# Reshaping a minibinder against a Bacillota ASCH domain protein

The starting design was a 65-residue minibinder with three helices and a short C-terminal tail. Its target was an ASCH domain-containing protein from Bacillota.

Target sequence: MKEQQMWREFISAHPEYQNKTYQAWSYGVEPDELARLTIENIKTATASAFEEYALENEALPEEGELNIILDANEEAVCITKTIKVTVIPFIEVSNEHAYKEGEGDRSLHYWRAVHKDFFNQSYTKKGLTFHEHIPVVCEEFEVIYK

Starting binder: SLEHYNRLMAIAKRKVKGEGASAAQLEFRGREFYFEEAGDEEAEEEAYEVLQAIHRYIRDNLARI

Predicted complex (target, then binder):
């Protein structure tokens, strides 16, 4: 299903959203697995690098924003609603947030290992240097359509 | 690149303004892009290709994990 078709189905079922906007995107790693965790309500949070939003001329996520999650084939899997956005240094990310991201054993130790690796690669690609105080955009969300 | 992304966005906006047609609309990320639906396969395919390029750019350059 393409994102536009899912959006049309969604606003047909929920007409209060017909004048709302959405964004559609796939996860930056293992997009099929992370999408699966999302629709199973195991993954209810995500993280991204705060500094990359300005570099890419994109607005920060905000509470109430709607997202269509795409799989590796860019097909729509579900719609989420952002319920909380926090910008905090990487080293200050909590074990509660790591658990909500639903990845691996859901521990903070696992979360730090994976995200250090990912952000280090992402920053290096942009000519930046990762450090443990980079600001991280932590989003919490709920699935509202699947 | 940001330059490539901006060029794709400019193409999408030009399709929205399509001369001689009622507003062609592309519903993309809640932005002002529109293509007329149904019966214009070429316009729909072009809009979809632009959209896919934008999705891949964001996945690769502003990823959530």
């Amino acid at each position: 299903m393409k994102e536009q078709q899912m959006w049309r189905e969604f606003i047909s079922a929920h007409p209060e959203y017909q004048n709302k906007t959405y964004q559609a995107w796939s996860y930056g790693v293992e997009p099929d697995e992370l999408a699966r965790l999302t629709i199973e309500n195991i993954k209810t949070a995500t993280a991204s690098a705060f500094e990359e939003y300005a570099l890419e001329n994109e607005a920060l996520p905000e509470e109430g924003e709607l997202n269509i999650i795409l799989d590796a084939n860019e097909e729509a899997v579900c719609i989420t609603k952002t319920i909380k956005v926090t910008v905090i240094p990487f080293i200050e990310v909590s074990n509660e947030h790591a658990y909500k991201e639903g990845e691996g054993d859901r521990s903070l130790h696992y979360w730090r290992a994976v995200h250090k690796d990912f952000f280090n690669q992402s920053y290096t690609k942009k000519g930046l240097t990762f450090h443990e105080h980079i600001p991280v955009v932590c989003e919490e969300f709920e699935v509202i359509y699947k | 690149s940001l330059e490539h992304y901006n060029r794709l966005m400019a193409i999408a906006k030009r399709k929205v303004k399509g001369e001689g047609a009622s507003a062609a609309q592309l519903e993309f990320r809640g932005r002002e892009f529109y293509f007329e639906e149904a019966g214009d396969e070429e316009a729909e395919e072009e809009a979809y290709e632009v959209l896919q390029a934008i999705h891949r750019y964001i996945r690769d350059n502003l990823a959530r994990i």

All structures here were predicted, and every outcome came from scoring those models rather than from an experiment.

The binder's helix 2 touched target Y22 and Q23 through G30 and R29. Helix 3 ran across the surface, with Y48 at target K2, H55 hydrogen-bonded to target E3 and E74, and Y57 to target E56. In the tail, L62 rested against target E52, Y53, E56 and E58, while R64 lay on target W25 and formed a salt bridge with target E139. The terminal I65 sat among target V29, H115 and F118, its backbone bonded to target K43, T46 and A47.

Each mutant changed the binder and was compared with the working design, the best one up to that point.

## Helix 3 and the tail

H55W/I65K left predicted binding essentially unchanged. Tryptophan gave up the histidine's hydrogen bonds to target E3 and E74 and leaned on target Y22, Q23 and A24. K65 kept the backbone bonds, laid its chain against target V29, V114, H115 and F118, and reached target E103 with its charge. Gains and losses may have cancelled, and the starting design stayed in place.

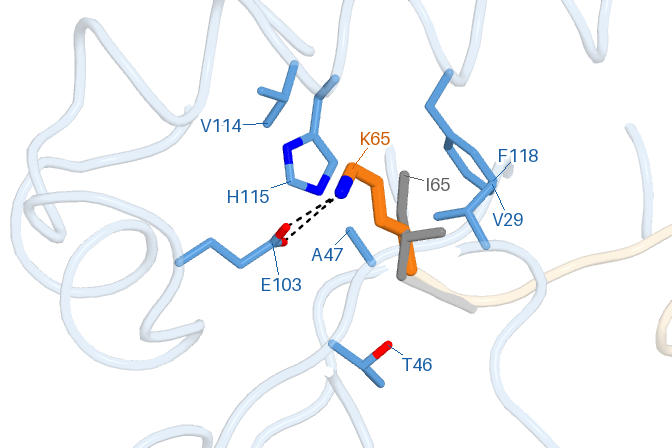
I65K near target V29, E103, H115 and F118, with the old side chain in gray, the new one in orange and target residues in blue. Only one of the repeated predictions is pictured each time, with dashes for its possible hydrogen bonds; a bond that most other predictions lack is treated as absent in the text.

L62M scored about level with the starting design and was not kept. Methionine still touched target Y53, E56 and E58, though no longer E52. A flexible hydrophobic chain of similar size apparently covered this patch about as well as leucine.

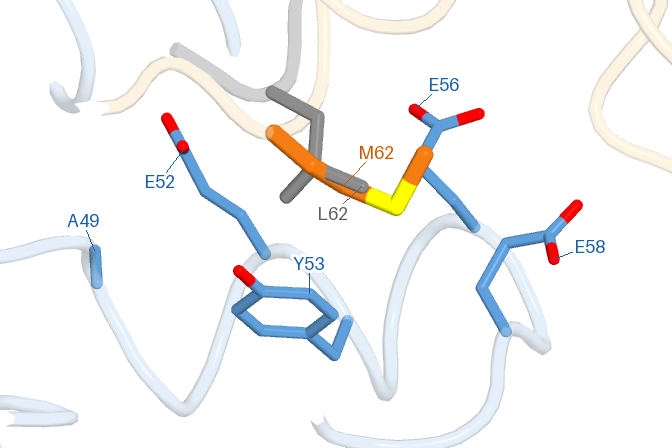
L62M beside target E52, Y53, E56 and E58.

With D60W, predicted binding was sharply reduced. The aspartate, near the end of helix 3, had only grazed target K125, and the mutant could not be placed reliably on the target. Losing a negative charge near that lysine or adding a bulky ring could have been responsible, but there were no trustworthy new contacts to check.

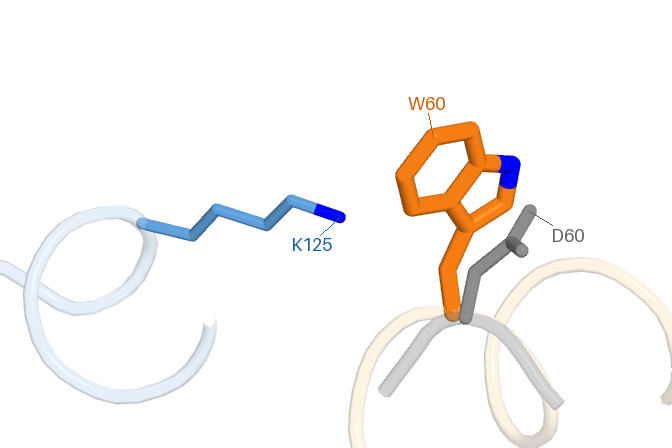
D60W next to target K125.

## Helix 2

F33D scored above the starting design and became the working design. Neither residue at this position made a lasting contact with the target. The gains appeared at the start of helix 2, where the backbones of A21 and S22 bonded to target E58 and S22 also bonded to target Q23, while L62 lost touch with target E56. The effect was presumably indirect, perhaps a change in how the helix settled.

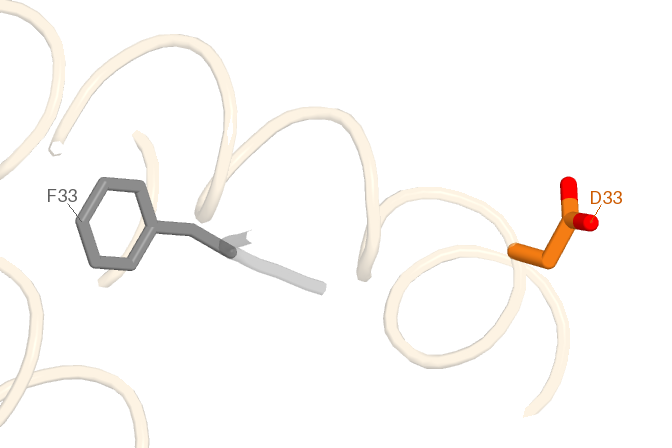
F33D, with the old binder laid onto the new pose and no target residue near enough to draw.

The modelled interface deteriorated badly with R29L, which was dropped. Arginine had lain against target Y22 and hydrogen-bonded to its backbone, whereas leucine found no regular partner. The binder shifted, and the bonds from A21 and S22 disappeared. Arginine's reach and polar tip probably helped hold helix 2 in position.

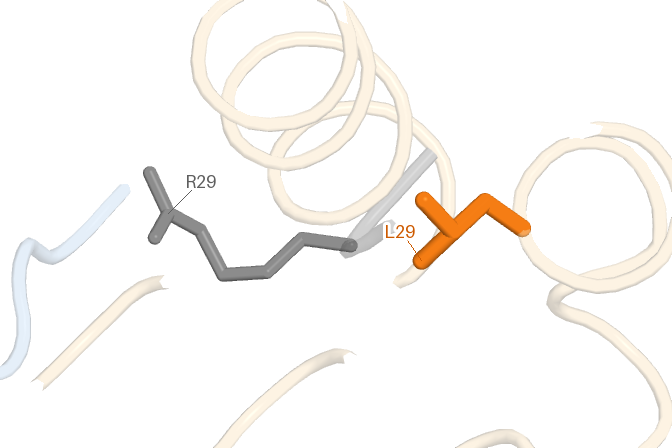
R29L, with the old binder laid onto the new pose and no target residue within drawing range.

## The tail and its neighbors

R64K/I65Y was predicted to bind more weakly than the working design. K64 kept the contact with target W25 and the salt bridge to target E139, but lost a bridge to target E65 and traded target T46 for S48. Tyrosine kept the terminal backbone bonds and spread to target L34, E103 and V114. That wider contact did not make the pair an improvement, and the cost could not be assigned to either mutation.

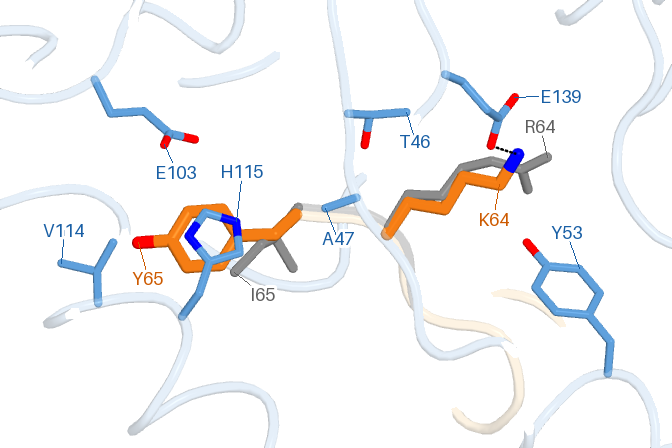
R64K/I65Y among target T46, E103, V114, H115 and E139.

Y57F/N61K scored far below the working design. Without its hydroxyl, residue 57 lost both the hydrogen bond and its packing against target E56. K61 now touched that glutamate and kept the backbone bond to target K126. The missing hydroxyl was a plausible cause, although a new positive charge near K126 could also have hurt.

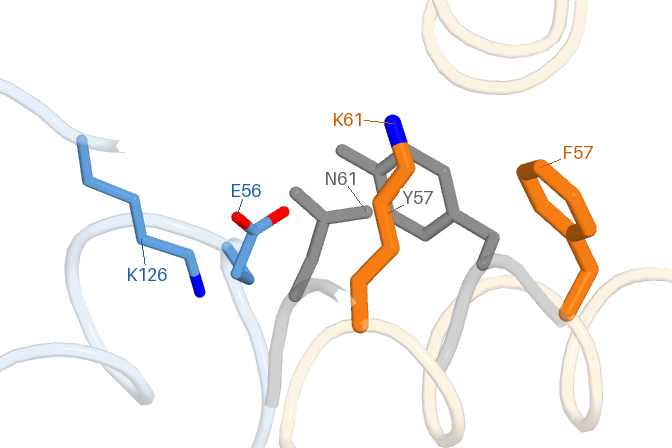
Y57F/N61K with target E56 and K126.

R64Q greatly reduced predicted binding, so it too was set aside. Arginine had lain against target W25 and T46 and paired with target E65 and E139. Glutamine is shorter and neutral, so it cannot form such salt bridges. With no dependable pose for the mutant, however, that explanation remained a guess.

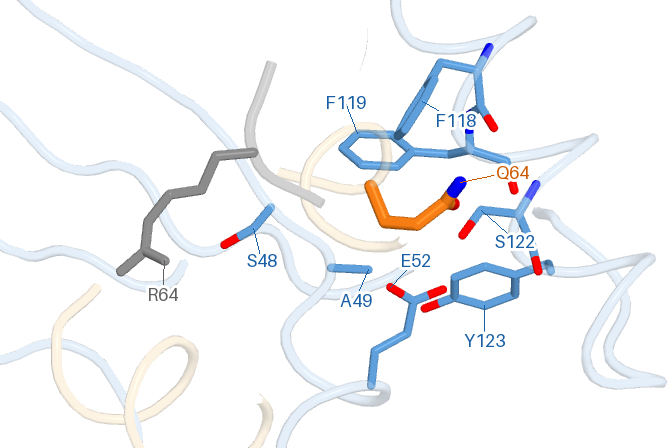
R64Q, with the mutant laid onto the earlier design's pose, near target S48, E52, F118 and S122.

K13E/A63P was predicted to bind much more tightly, and both mutations were carried forward. Position 13, in helix 1, stayed clear of the target, and P63 touched target F118 just as alanine had. Elsewhere, the G18 backbone gained a bond to target N57 and H55 packed against target A24. Proline restricts the backbone and may have held the tail in a favorable shape, but its effect was not separated from the charge reversal.

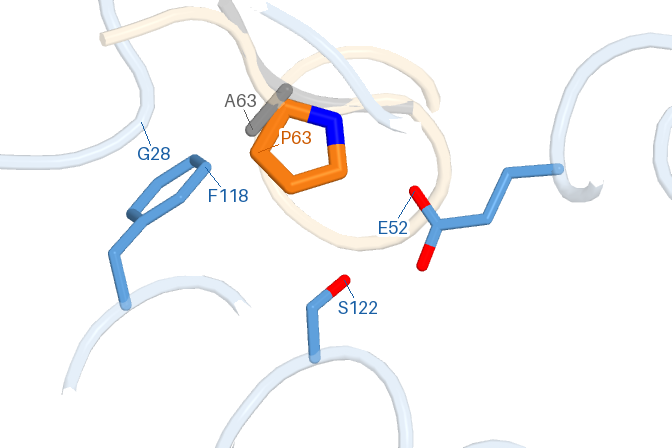
A63P near target G28, E52, F118 and S122.

L62A fell far below this new working design in score. Alanine still touched target E52 and Y53 but no longer reached E58. The bonds from binder S22 to target E58 and from binder G18 to target N57 also vanished. Since methionine had been tolerated, the likely requirement was enough hydrophobic bulk to fill the site and support the neighboring contacts.

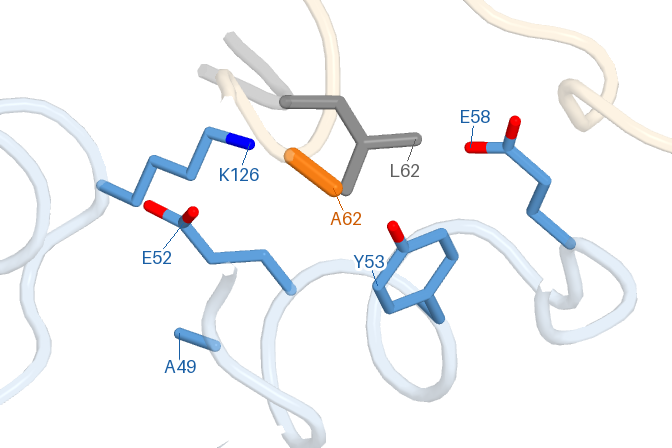
L62A facing target A49, E52, Y53 and E58.

For G20A/R64K, the modelled interface deteriorated markedly. G20, in the loop between helices 1 and 2, had skimmed target E56, N57 and E58, and alanine made no consistent contact. K64 held on to target W25 and E139 but lost T46. The pose moved, and bonds from G18, A21 and S22 were lost. Their closeness to position 20 hinted that the loop needed glycine's flexibility, though the lysine may have contributed.

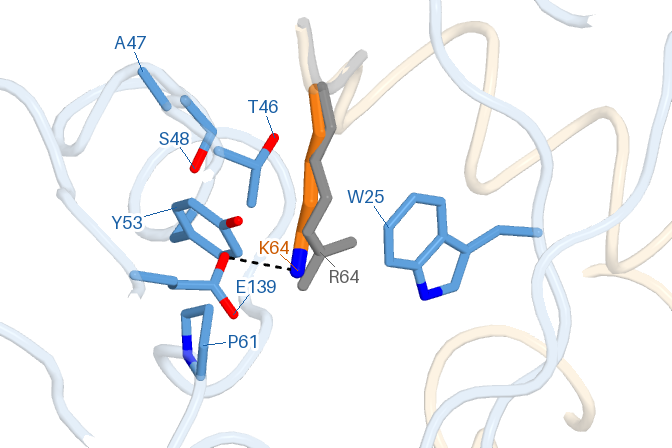
R64K with target W25, T46, Y53 and E139.

## The helical face and the tail

Predicted binding improved with E32S/I58T, which became the working design. In helix 2, serine kept the hydrogen bond to target Q4 but gave up the salt bridge to target K2, which paired with binder E44 instead. In helix 3, I58 had only brushed target W25, and threonine made no persistent contact. Binder K17 gained packing on target E56 and L51 on target E3, while Q25 lost its packing on target A24. The smaller side chains may have let the helices settle better, but neither was tested alone.

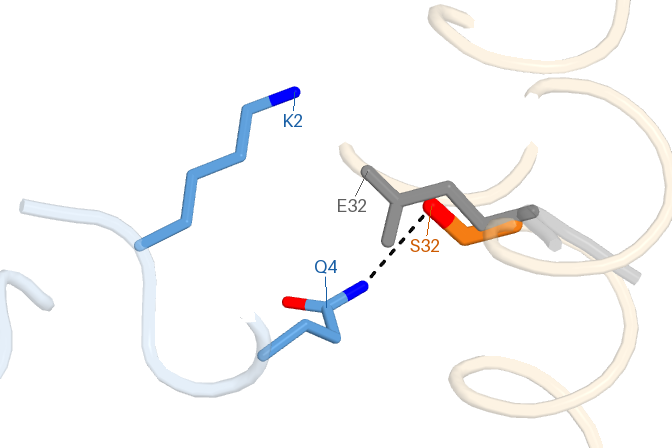
E32S beside target K2 and Q4.

L62M/I65F made no clear difference to predicted binding and was not adopted. Methionine touched the same target residues as leucine. Phenylalanine preserved the terminal backbone bonds and extended to target L34, E103 and V114, much as tyrosine had. The pocket seemed to have room for a ring without rewarding it.

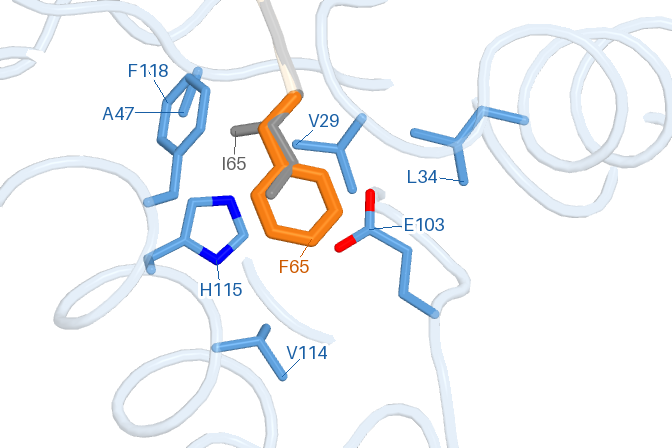
I65F among target V29, L34, V114, H115 and F118.

R59E/R64E was predicted to bind far more weakly. R59 had stretched along target S26, Y27 and G28 and paired with target E74, whereas glutamate made only a hydrogen bond to S26. E64 still touched target W25 but placed a negative charge near target E139. Both reversals removed a salt bridge to an acidic residue, a likely reason for the drop, though their shares were unknown.

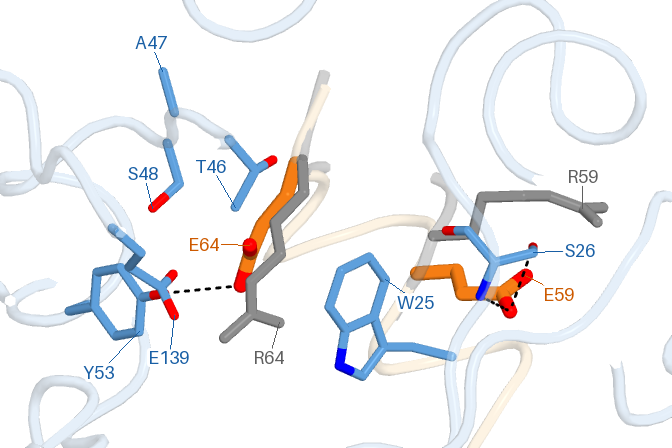
R59E/R64E with target W25, S26, S48 and E139.

R29H/L62V also scored well below the working design, by a large margin. By now R29 formed a salt bridge with target E3 and bonded to both the side chain and backbone of target Y22. Histidine still touched target Q4 and Y22 but lost the bridge and the backbone bond. Valine kept leucine's partners, yet binder K17 came away from target L55 and E56. Either shortened side chain could have loosened the fit.

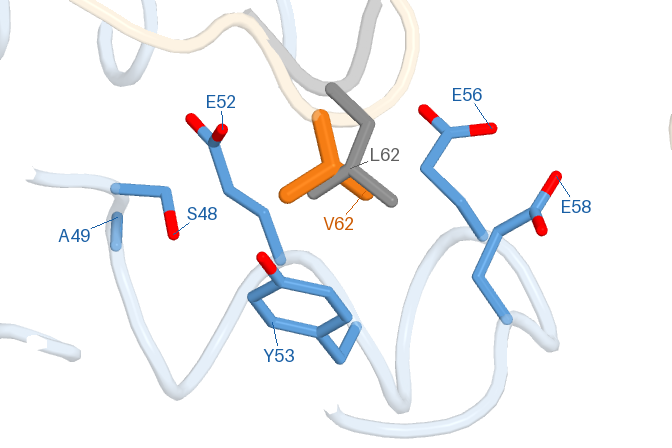
L62V against target E52, Y53, E56 and E58.

With N61F/R64Q, predicted binding was about the same, and the working design stood. F61 kept the backbone bond to target K126 and added packing on target K125. Q64 lost the bridge to target E139 but stayed on W25 and hydrogen-bonded to target Y53. Given the earlier result for R64Q alone, either F61 or the mutations accumulated since then may have made the charge dispensable.

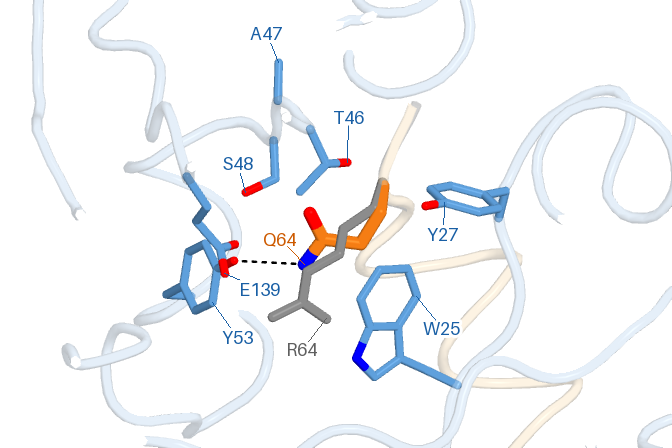
R64Q near target W25, T46, Y53 and E139.

G18S/R64K scored on a par with the working design and did not replace it. At the end of helix 1, serine kept glycine's backbone bond to target N57. Lysine again retained target W25 and E139 while losing T46. Lysine could therefore serve in this background, which cast more suspicion on I65Y and G20A in the earlier pairs without proving them responsible.

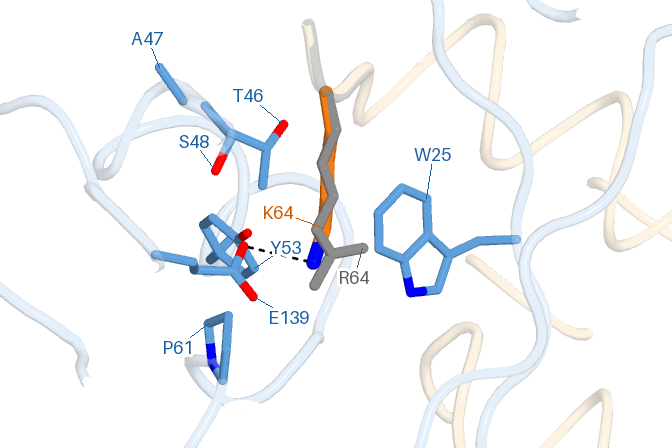
R64K alongside target W25, T46, S48 and E139.

S22D/R29Y reduced predicted binding steeply. S22 had bonded to target Q23 and E58, and R29 had engaged target E3, Q4 and Y22. Neither replacement held a stable contact, and binder K17 lost target L55 and E56. Aspartate may have been repelled by E58, while tyrosine lacked arginine's charge and flexibility, so either could have dislodged helix 2.

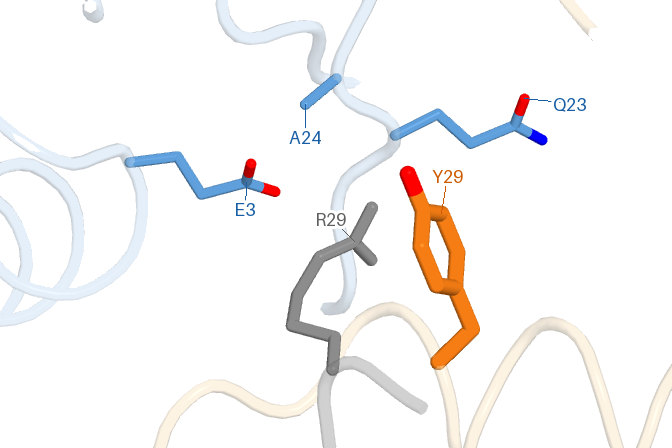
R29Y, with the old binder laid onto the new pose, near target E3, Q23 and A24.

## The resulting complex

The best design overall carried K13E/E32S/F33D/I58T/A63P. It scored far above the starting design, and its interface was predicted with confidence.

Final binder: SLEHYNRLMAIAERKVKGEGASAAQLEFRGRSDYFEEAGDEEAEEEAYEVLQAIHRYTRDNLPRI

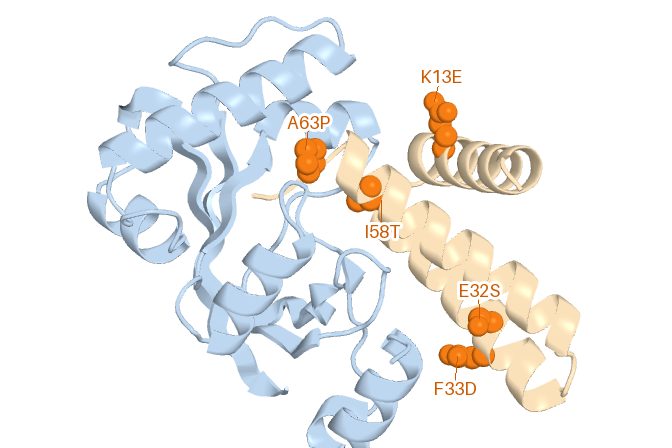
The final complex, with the target in pale blue, the binder in pale orange and the side chains that differ from the start as orange spheres.

## What this target wants

The predictions favor a tail held by backbone bonds from binder position 64 to target G28 and from position 65 to target K43, T46 and A47. Isoleucine suffices at 65, where larger side chains brought no gain in the combinations tried. Position 62 favors leucine or methionine against target Y53 and its acidic neighbors. At 64, arginine is the safest choice over target W25 and E139, with lysine and glutamine tolerated only in some combinations.

Along the helices, the models favor arginine at 29, facing target E3 and Y22. Evidence from paired mutations also supports keeping S22 near target E58, Y57 at target E56, R59 at target E74 and glycine at 20. The changes to avoid are alanine at 62, leucine at 29, tryptophan at 60, and new negative charges facing the target's glutamates.

The predicted gains came from D33 and from the pairs E13 with P63 and S32 with T58. None of these residues added a direct contact of its own, which suggests that this target rewards changes that help the existing contact residues sit well.